# Tuning an antibody Fv against a bacterial cupin-domain protein

The starting design is an antibody Fv that sits across strands, loops and a short helix of a bacterial cupin type-1 domain-containing protein. Every structure here is predicted, and every binding outcome is computed rather than measured.

Target: MLNVLQGIPYQAEGMGKRKLVDEKHLLVMQIALRAGQAVPQHNANSNVHLLVLSGEVTVTIDNDGHMLKQGDLLAVAFKSAMSIKNIGAQEATFLVIKTPNPCEMQK

Starting design: VH: QVQLVQSGAEVKKPGASVKVSCKASGYTFTKYTIVWVRQAPGQGLEWMGDLKPKDGWTFYSENFKGRVTMTRDTSTSTVYMELSSLRSEDTAVYYCARARPNGSLFDHWGQGTLVTVSS VL: DIQMTQSPSSLSASVGDRVTITCQASQDIIDFLSWYQQKPGKAPKLLIYYAFQLEDGVPSRFSGSGSGQDYTLTISSLQPEDFATYYCLQDFDRPLTFGQGTKLEIK

A model of the two together, with the target as the first chain:
């Protein structure tokens, strides 16, 4: 059993991240962003749900902006262009939940 | 102490198969993905595929599809990689490596197994 | 598939030099990049993961930088034991792909 609110991998340079689950039908990453840090734009390689555990982040999906706070759950469809930024003054951490594991999307 | 110990060197003829073992110790075998990477003489590293010991789920590189099979025996904490229809260009050192729990970071590597394919 | 192009293919340097080695990915890999050191006849050794993070037991003269598609390994003051071949690896998506390697030789 892992408590995802313990040992959150905040980094001085670049986004912090750790892989929590890597199974055939499920990939879960935890992302940790200090103030001003970002996940650069990329295309979602599976169907994604973002769950904010603490703090706030701005998520852009195909040019549509979403402000997410603690407890918010947002779906991001496969192949959507996605970027995430912590524009606030506080640290933020969230889960990136992918179903299925991205390697299974092309089967 | 985490260890991955591989079987010894093999000499094979073209068209044969080889099965390399990788015995893990010093950690919970079912928690870590095992990855196979090969290196031809004087060449770089090439990922072949990975296996999750817990349920046997595998994903193979397209370069080896149809020729590679990875299996495990949880009772002996051993992973196997079998490569069939061997060609001279399959001459390489074959490594097993452990990926961190829920990660893709190869933090421990076996000693490597030289497979020589010669006519 | 994500292609990793590593530069230079080989490099000669003296003890005490600052050395940089670069990897370029064919798409954004959002810091899913690691660096490995390999000495002749030995298995590779993990140096840096998630682009920036130093593996335990690796000397602080090693550092990683970059973002998006472009990443750099720096050795701030080259030591005799640093002469080896260096590889980057992307793990953003399967298939996992290595750069072709950079051989660092003593001048």
């Amino acid at each position: 059993m892992l408590n995802v609110l313990q040992g959150i991998p905040y980094q001085a340079e670049g986004m912090g991240k750790r892989k929590l689950v890597d199974e055939k039908h499920l990939l879960v990453m935890q992302i940790a962003l200090r103030a001003g840090q970002a996940v650069p734009q990329h295309n979602a390689n599976s169907n994604v749900h973002l769950l904010v555990l603490s703090g706030e982040v701005t998520v852009t999906i195909d040019n549509d902006g979403h402000m997410l706070k603690q407890g918010d759950l947002l779906a991001v469809a496969f192949k959507s262009a996605m970027s995430i930024k912590n524009i606030g003054a506080q640290e933020a951490t969230f889960l990136v939940i992918k179903t299925p594991n991205p390697c299974e999307m092309q089967k | 102490q985490v260890q991955l110990v591989q079987s010894g060197a093999e000499v094979k003829k073209p068209g044969a198969s080889v099965k390399v073992s990788c015995k893990a110790s010093g950690y919970t075998f079912t928690k870590y993905t095992i990855v196979w990477v090969r290196q031809a003489p004087g060449q770089g590293l090439e990922w072949m595929g990975d296996l999750k010991p817990k349920d046997g789920w595998t994903f193979y590189s397209e370069n080896f599809k149809g020729r590679v099979t990875m299996t495990r025996d949880t009772s002996t904490s051993t992973v196997y990689m079998e490569l069939s229809s061997l060609r001279s260009e399959d001459t390489a050192v074959y490594y097993c490596a452990r990926a961190r729990p829920n990660g893709s970071l190869f933090d421990h590597w076996g000693q490597g197994t030289l497979v020589t394919v010669s006519s | 598939d994500i292609q990793m192009t590593q530069s230079p293919s080989s490099l000669s340097a003296s003890v005490g030099d600052r050395v940089t080695i670069t990897c370029q990915a064919s798409q954004d890999i959002i810091d899913f990049l690691s660096w490995y050191q390999q000495k002749p006849g030995k298995a590779p050794k993990l140096l840096i993961y998630y682009a920036f993070q130093l593996e335990d037991g690796v000397p602080s003269r090693f550092s990683g930088s970059g973002s998006g598609q472009d990443y750099t390994l720096t050795i701030s003051s080259l030591q005799p034991e640093d002469f080896a071949t260096y590889y980057c690896l992307q793990d953003f998506d399967r298939p996992l792909t290595f750069g072709q390697g950079t051989k660092l030789e003593i001048k």

Numbering is sequential along each chain. In CDR-H2, heavy-chain Lys52, Trp57 and Phe59 meet target residues Asp22 to Lys24 and the region around Cys103. Light-chain Ile30, Asp31, Phe32 and Tyr50 gather around target Lys17, while light-chain Phe52 and Gln53 reach the target loop from Gln11 to Gly14.

Each candidate makes one replacement in the parent, the best design so far.

## Light-chain Y50P

Tyr50 in CDR-L2 rests against target Lys17. In the prediction, the Y50P variant binds much less strongly than the parent, which stays. No reliable pose emerges, so any explanation is tentative: proline removes the aromatic ring and may distort the loop.

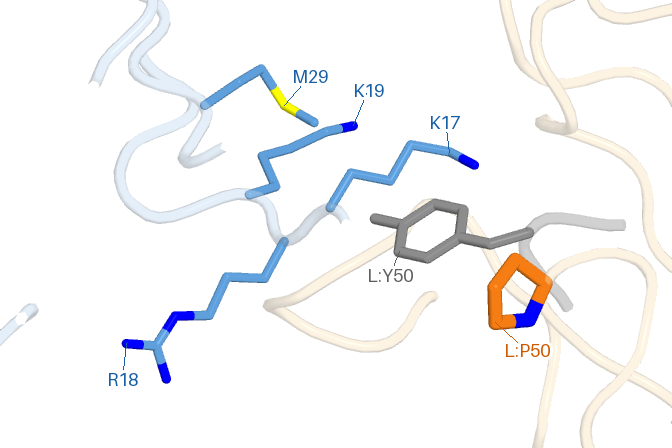
Light-chain Y50P, with the old side chain gray, the new one orange, and target Lys17, Arg18, Lys19 and Met29 blue. In every panel, a dashed line is a polar contact in that particular model; the text goes by what most predictions agree on, which may be fewer bonds.

## Heavy-chain W57E

Trp57 in CDR-H2 touches target Glu23, Lys24, Asn101, Cys103 and Glu104, hydrogen-bonding to the last. With W57E in place, the binder is predicted to far outperform the parent, and it becomes the new parent.

Glu57 stays against Glu23 and Lys24 and hydrogen-bonds to the Lys24 backbone. Heavy-chain Phe59 now reaches both residues, and the heavy-chain Thr58 backbone bonds to Lys24, although light-chain Phe92 leaves target His42. The smaller, acidic side chain probably lets the loop settle closer around the lysine.

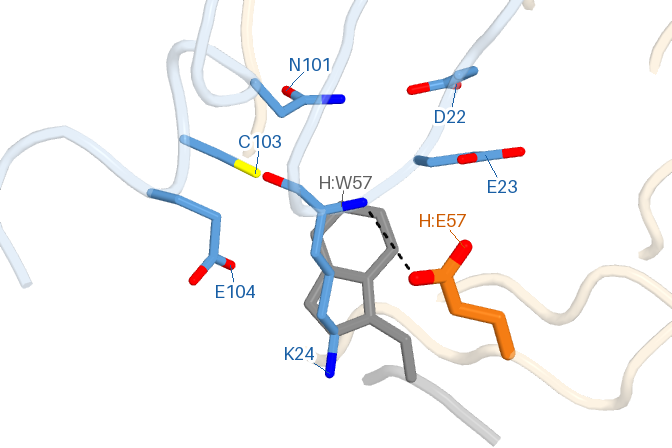
Heavy-chain W57E with target Asp22, Glu23, Lys24, Asn101, Cys103 and Glu104.

## Light-chain I30N

Ile30 in CDR-L1 lies against target Met15 and His42, and its backbone hydrogen-bonds to Lys17. For the I30N variant, the computed strength of binding shrinks sharply, so Ile30 stays.

Asn30 keeps the backbone bond and His42 but loses Met15. Elsewhere, heavy-chain Asn102 trades target Arg18 for Leu20, and light-chain Phe32 reaches target Lys19. A polar amide seems a poor substitute for isoleucine's hydrophobic surface.

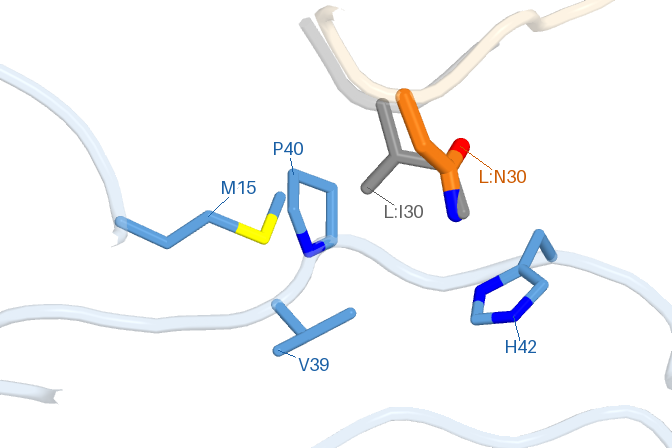
Light-chain I30N with target Met15, Val39, Pro40 and His42.

## Light-chain F92S

Phe92 in CDR-L3 now leans on target Asn45. The F92S variant is predicted to lose much of its affinity and is dropped.

Ser92 makes no lasting target contact. The light-chain Asp91 backbone gains a hydrogen bond to target Lys19, while light-chain Gln53 loses its bond to the target Glu13 backbone. Serine is probably too small and polar to stand in for the ring.

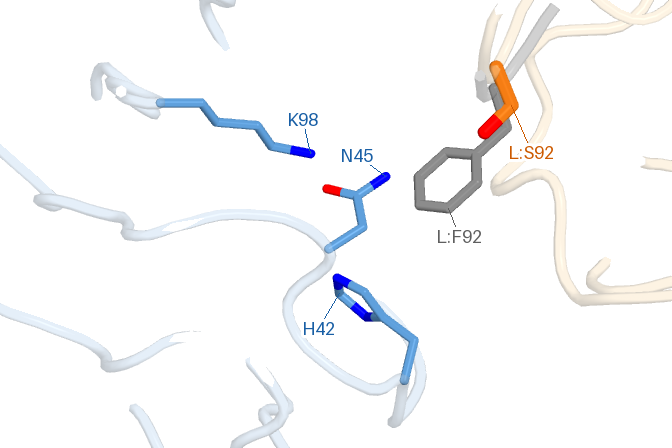
Light-chain F92S with target His42, Asn45 and Lys98.

## Light-chain F32I

Phe32 in CDR-L1 spans target Lys17 and Met29. As modelled, the F32I variant seems to bind less strongly than the parent, so Phe32 remains.

Ile32 reaches only Lys17. Light-chain Asp91 gains a salt bridge to target Lys19, but light-chain Ile30 and Gln53 lose their hydrogen bonds to target Lys17 and Glu13. The ring's reach toward Met29 may help seat the light chain.

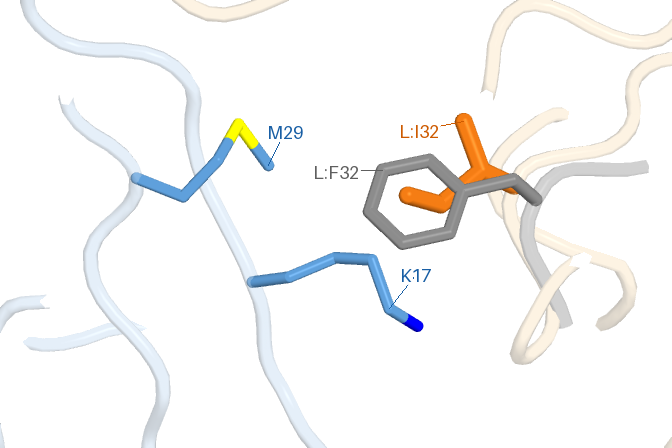
Light-chain F32I with target Lys17 and Met29.

## Heavy-chain P101F

Pro101 in CDR-H3 only grazes target Lys19. With P101F in place, the binder is predicted to underperform the parent by a wide margin and is set aside. Phe101 rests on target Arg18, so the contacts do not explain the loss. Proline's rigidity may hold the loop in shape.

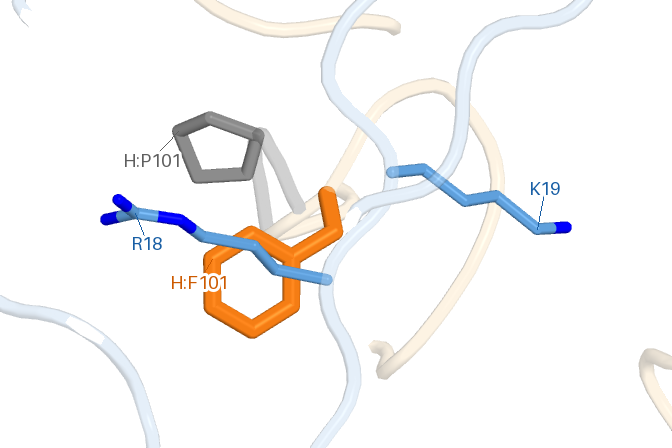
Heavy-chain P101F with target Arg18 and Lys19.

## Light-chain F92K

This replacement puts lysine where Phe92 meets target Asn45. For the F92K variant, predicted binding weakens greatly, and the parent stands. The complex cannot be placed with confidence, but a flexible, charged chain plausibly fits badly where a hydrophobic ring sat.

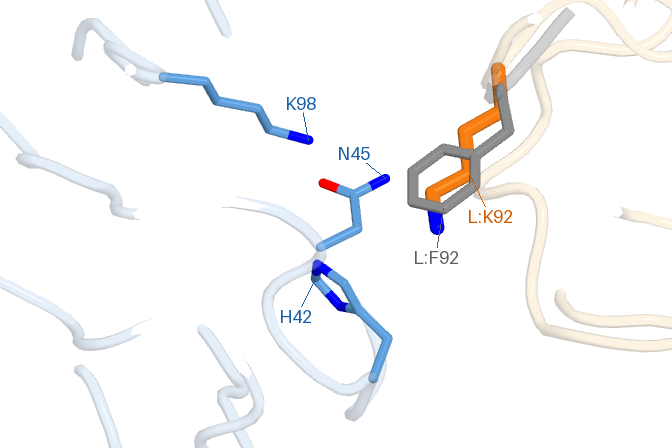
Light-chain F92K with target His42, Asn45 and Lys98.

## Heavy-chain A99E

Ala99 in CDR-H3 has no consistent contact with the target. The A99E variant gains predicted affinity and becomes the parent, carrying W57E with it.

Glu99 forms a salt bridge with target Lys19. That attraction apparently outweighs the nearness of like charges, with Glu99 close to target Asp22 and light-chain Arg94 now close to Lys19.

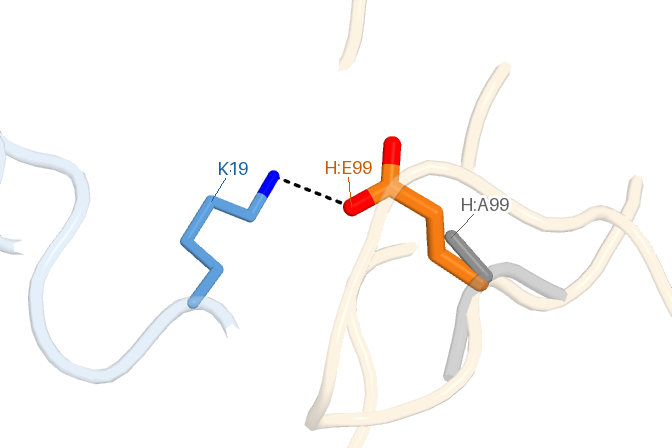
Heavy-chain A99E with target Lys19.

## Light-chain I30M

In this parent, Ile30 touches target His42 and bonds through its backbone to Lys17. The I30M variant is expected to bind far less strongly than the parent and is not kept.

Met30 retains those contacts and adds target Pro40, which leaves the loss unexplained. Since asparagine also fares badly, the position may need isoleucine's compact, branched shape as well as its hydrophobicity.

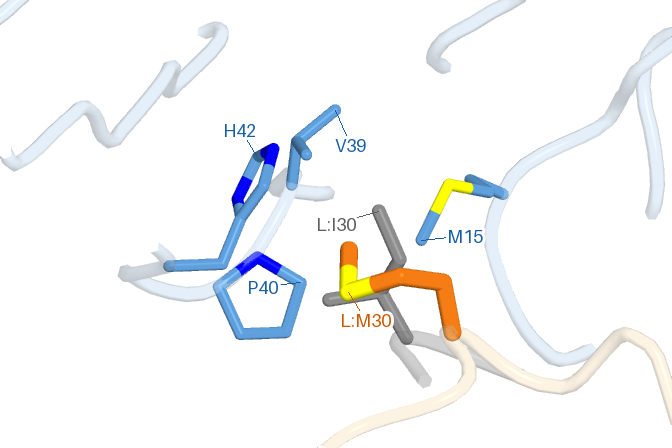
Light-chain I30M with target Met15, Val39, Pro40 and His42.

## Light-chain F92W

Here Phe92, beside target Asn45, becomes a larger aromatic residue. With F92W in place, the binder roughly matches the parent in predicted affinity, so Phe92 stays. Trp92 touches target His42 as well as Asn45, suggesting that extra ring surface fits but adds little.

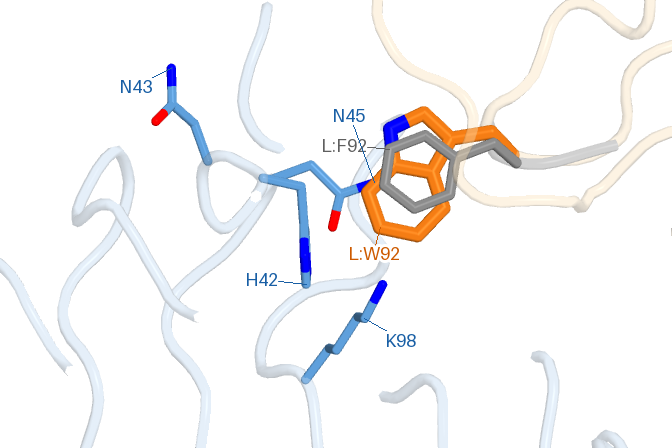
Light-chain F92W with target His42, Asn43, Asn45 and Lys98.

## Heavy-chain N102Q

Asn102 in CDR-H3 lies against target Arg18 and shares a backbone-to-backbone hydrogen bond with Lys19. For the N102Q variant, the modelled strength of binding persists at about the same level, and the parent is unchanged. Gln102 makes the same contacts, probably because a slightly longer amide leaves the backbone undisturbed.

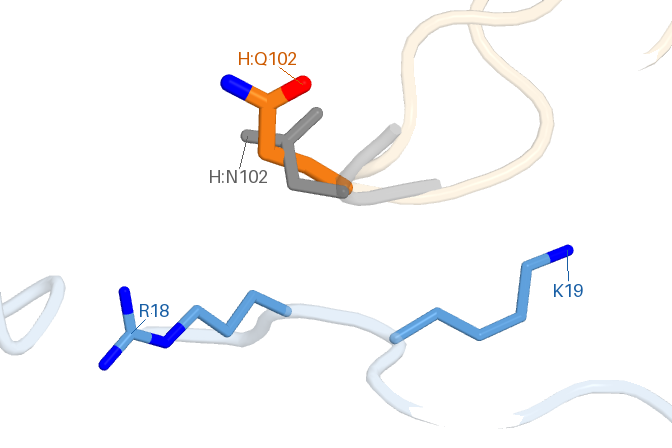
Heavy-chain N102Q with target Arg18 and Lys19.

## Light-chain F92L

This candidate exchanges the Phe92 ring at target Asn45 for an aliphatic side chain. The F92L variant approximately keeps its predicted affinity and is not carried forward.

Leu92 only brushes Asn45. With leucine and tryptophan tolerated, but serine and lysine not, hydrophobic bulk seems to matter more than that particular contact.

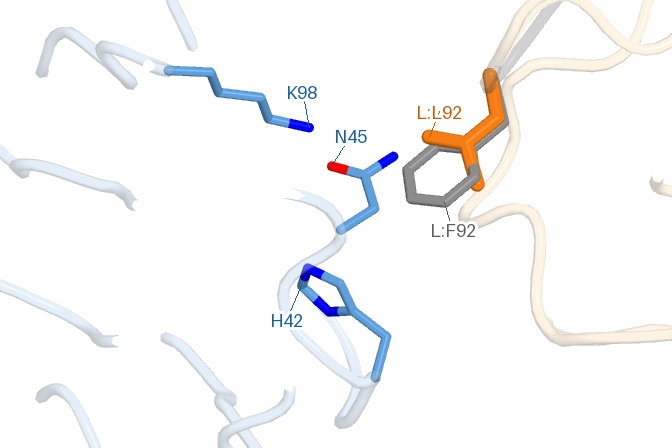
Light-chain F92L with target His42, Asn45 and Lys98.

## Light-chain F52Q

Phe52 in CDR-L2 covers target Glu13 and Gly14. The prediction suggests that the F52Q variant binds less strongly than the parent, which is retained.

Gln52 hydrogen-bonds to the Glu13 backbone, and light-chain Tyr50 gains a bond to the target Lys17 backbone. Such bonds compete with water and may not repay the lost nonpolar contact.

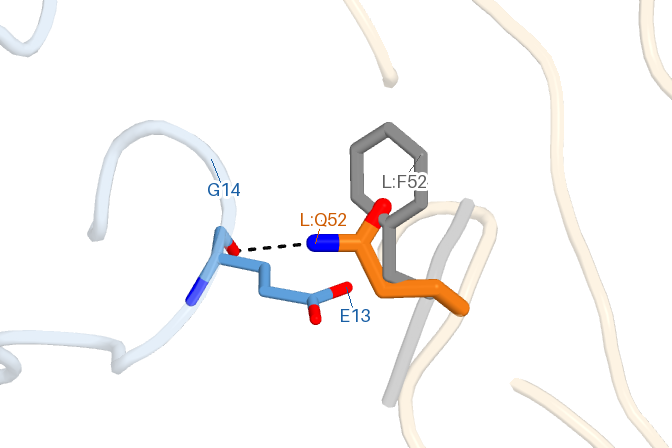
Light-chain F52Q with target Glu13 and Gly14.

## Heavy-chain K52Y

Lys52 in CDR-H2 hydrogen-bonds to the backbone of target Asp22. With K52Y in place, the binder is computed to underperform the parent, so Lys52 stays. Tyr52 finds no stable partner on the target. The likely cost is the lost bond, perhaps along with a positive charge near acidic Asp22 and Glu23.

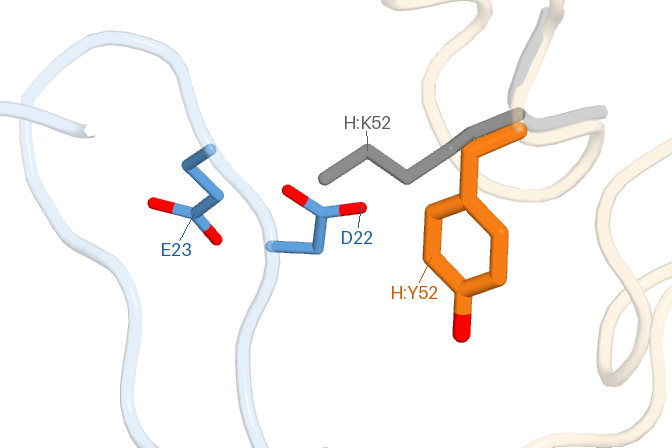
Heavy-chain K52Y with target Asp22 and Glu23.

## Heavy-chain G103S

Gly103 in CDR-H3 makes only glancing contact with target Lys19. For the G103S variant, the predicted strength of binding grows, and this candidate becomes the parent.

The Ser103 backbone hydrogen-bonds to Lys19, while heavy-chain Asn102 leaves target Arg18 and gains a bond to the Lys19 backbone. Serine is less flexible than glycine and may steady the loop in a shape that supports these bonds.

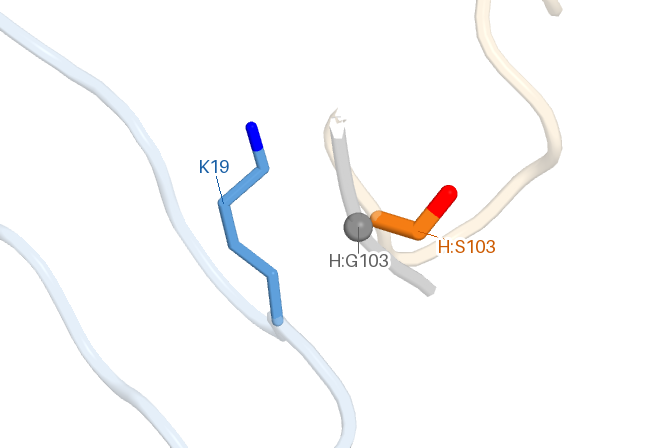
Heavy-chain G103S with target Lys19.

## Light-chain F52L

Leucine takes the place of Phe52 against target Glu13 and Gly14. The F52L variant is expected to keep about the same affinity, leaving the parent in place. Leu52 rests on Glu13 alone. Set beside the glutamine result, this suggests that nonpolar contact matters here and that a ring is optional.

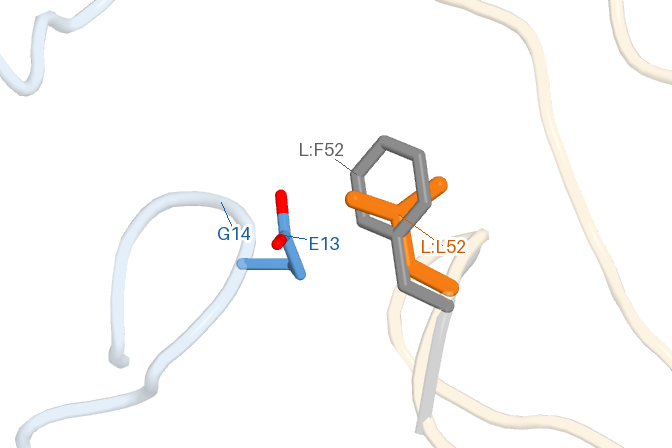
Light-chain F52L with target Glu13 and Gly14.

## The final design: heavy-chain W57E+A99E+G103S

Final design: VH: QVQLVQSGAEVKKPGASVKVSCKASGYTFTKYTIVWVRQAPGQGLEWMGDLKPKDGETFYSENFKGRVTMTRDTSTSTVYMELSSLRSEDTAVYYCARERPNSSLFDHWGQGTLVTVSS VL: DIQMTQSPSSLSASVGDRVTITCQASQDIIDFLSWYQQKPGKAPKLLIYYAFQLEDGVPSRFSGSGSGQDYTLTISSLQPEDFATYYCLQDFDRPLTFGQGTKLEIK

The best design carries heavy-chain W57E+A99E+G103S and the original light chain. It is predicted to bind far more strongly than the starting design, and its interface is modelled with confidence.

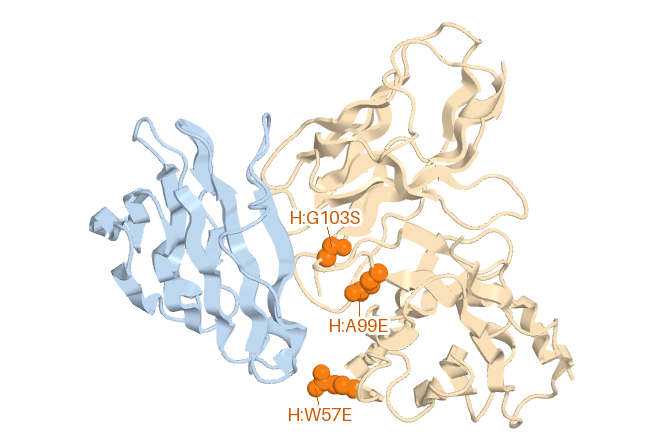
The final complex, with the target pale blue, the binder pale orange and the side chains changed by W57E+A99E+G103S as orange spheres.

## What this target wants from a binder

The predictions favor a CDR-H3 that surrounds target Lys19 with polar partners: a salt bridge from heavy-chain Glu99 and hydrogen bonds from Asn102, Ser103 and Ser104, with Pro101 retained. In CDR-H2, they favor Lys52 at target Asp22, and Thr58 and Phe59 at target Lys24. Glutamate is preferred to tryptophan at heavy-chain position 57, perhaps through its neighbors, since Glu57 is not itself among the final contacts.

On the light chain, the predictions favor keeping hydrophobic side chains: Ile30 at target His42, and Phe32 and Tyr50 at target Lys17. Light-chain position 52 accepts phenylalanine or leucine, and position 92 accepts either of those or tryptophan. Light-chain Asp93 and Arg94 hold the target helix at Pro102 and Cys103, with Arg94 also forming a salt bridge to target Asp22.

The replacements to avoid are polar residues at light-chain positions 30, 52 and 92, changes of shape at light-chain 30, 32 and 50, and aromatic rings at heavy-chain 52 and 101. An added contact alone is a poor guide, since several candidates gain one while their predicted binding weakens.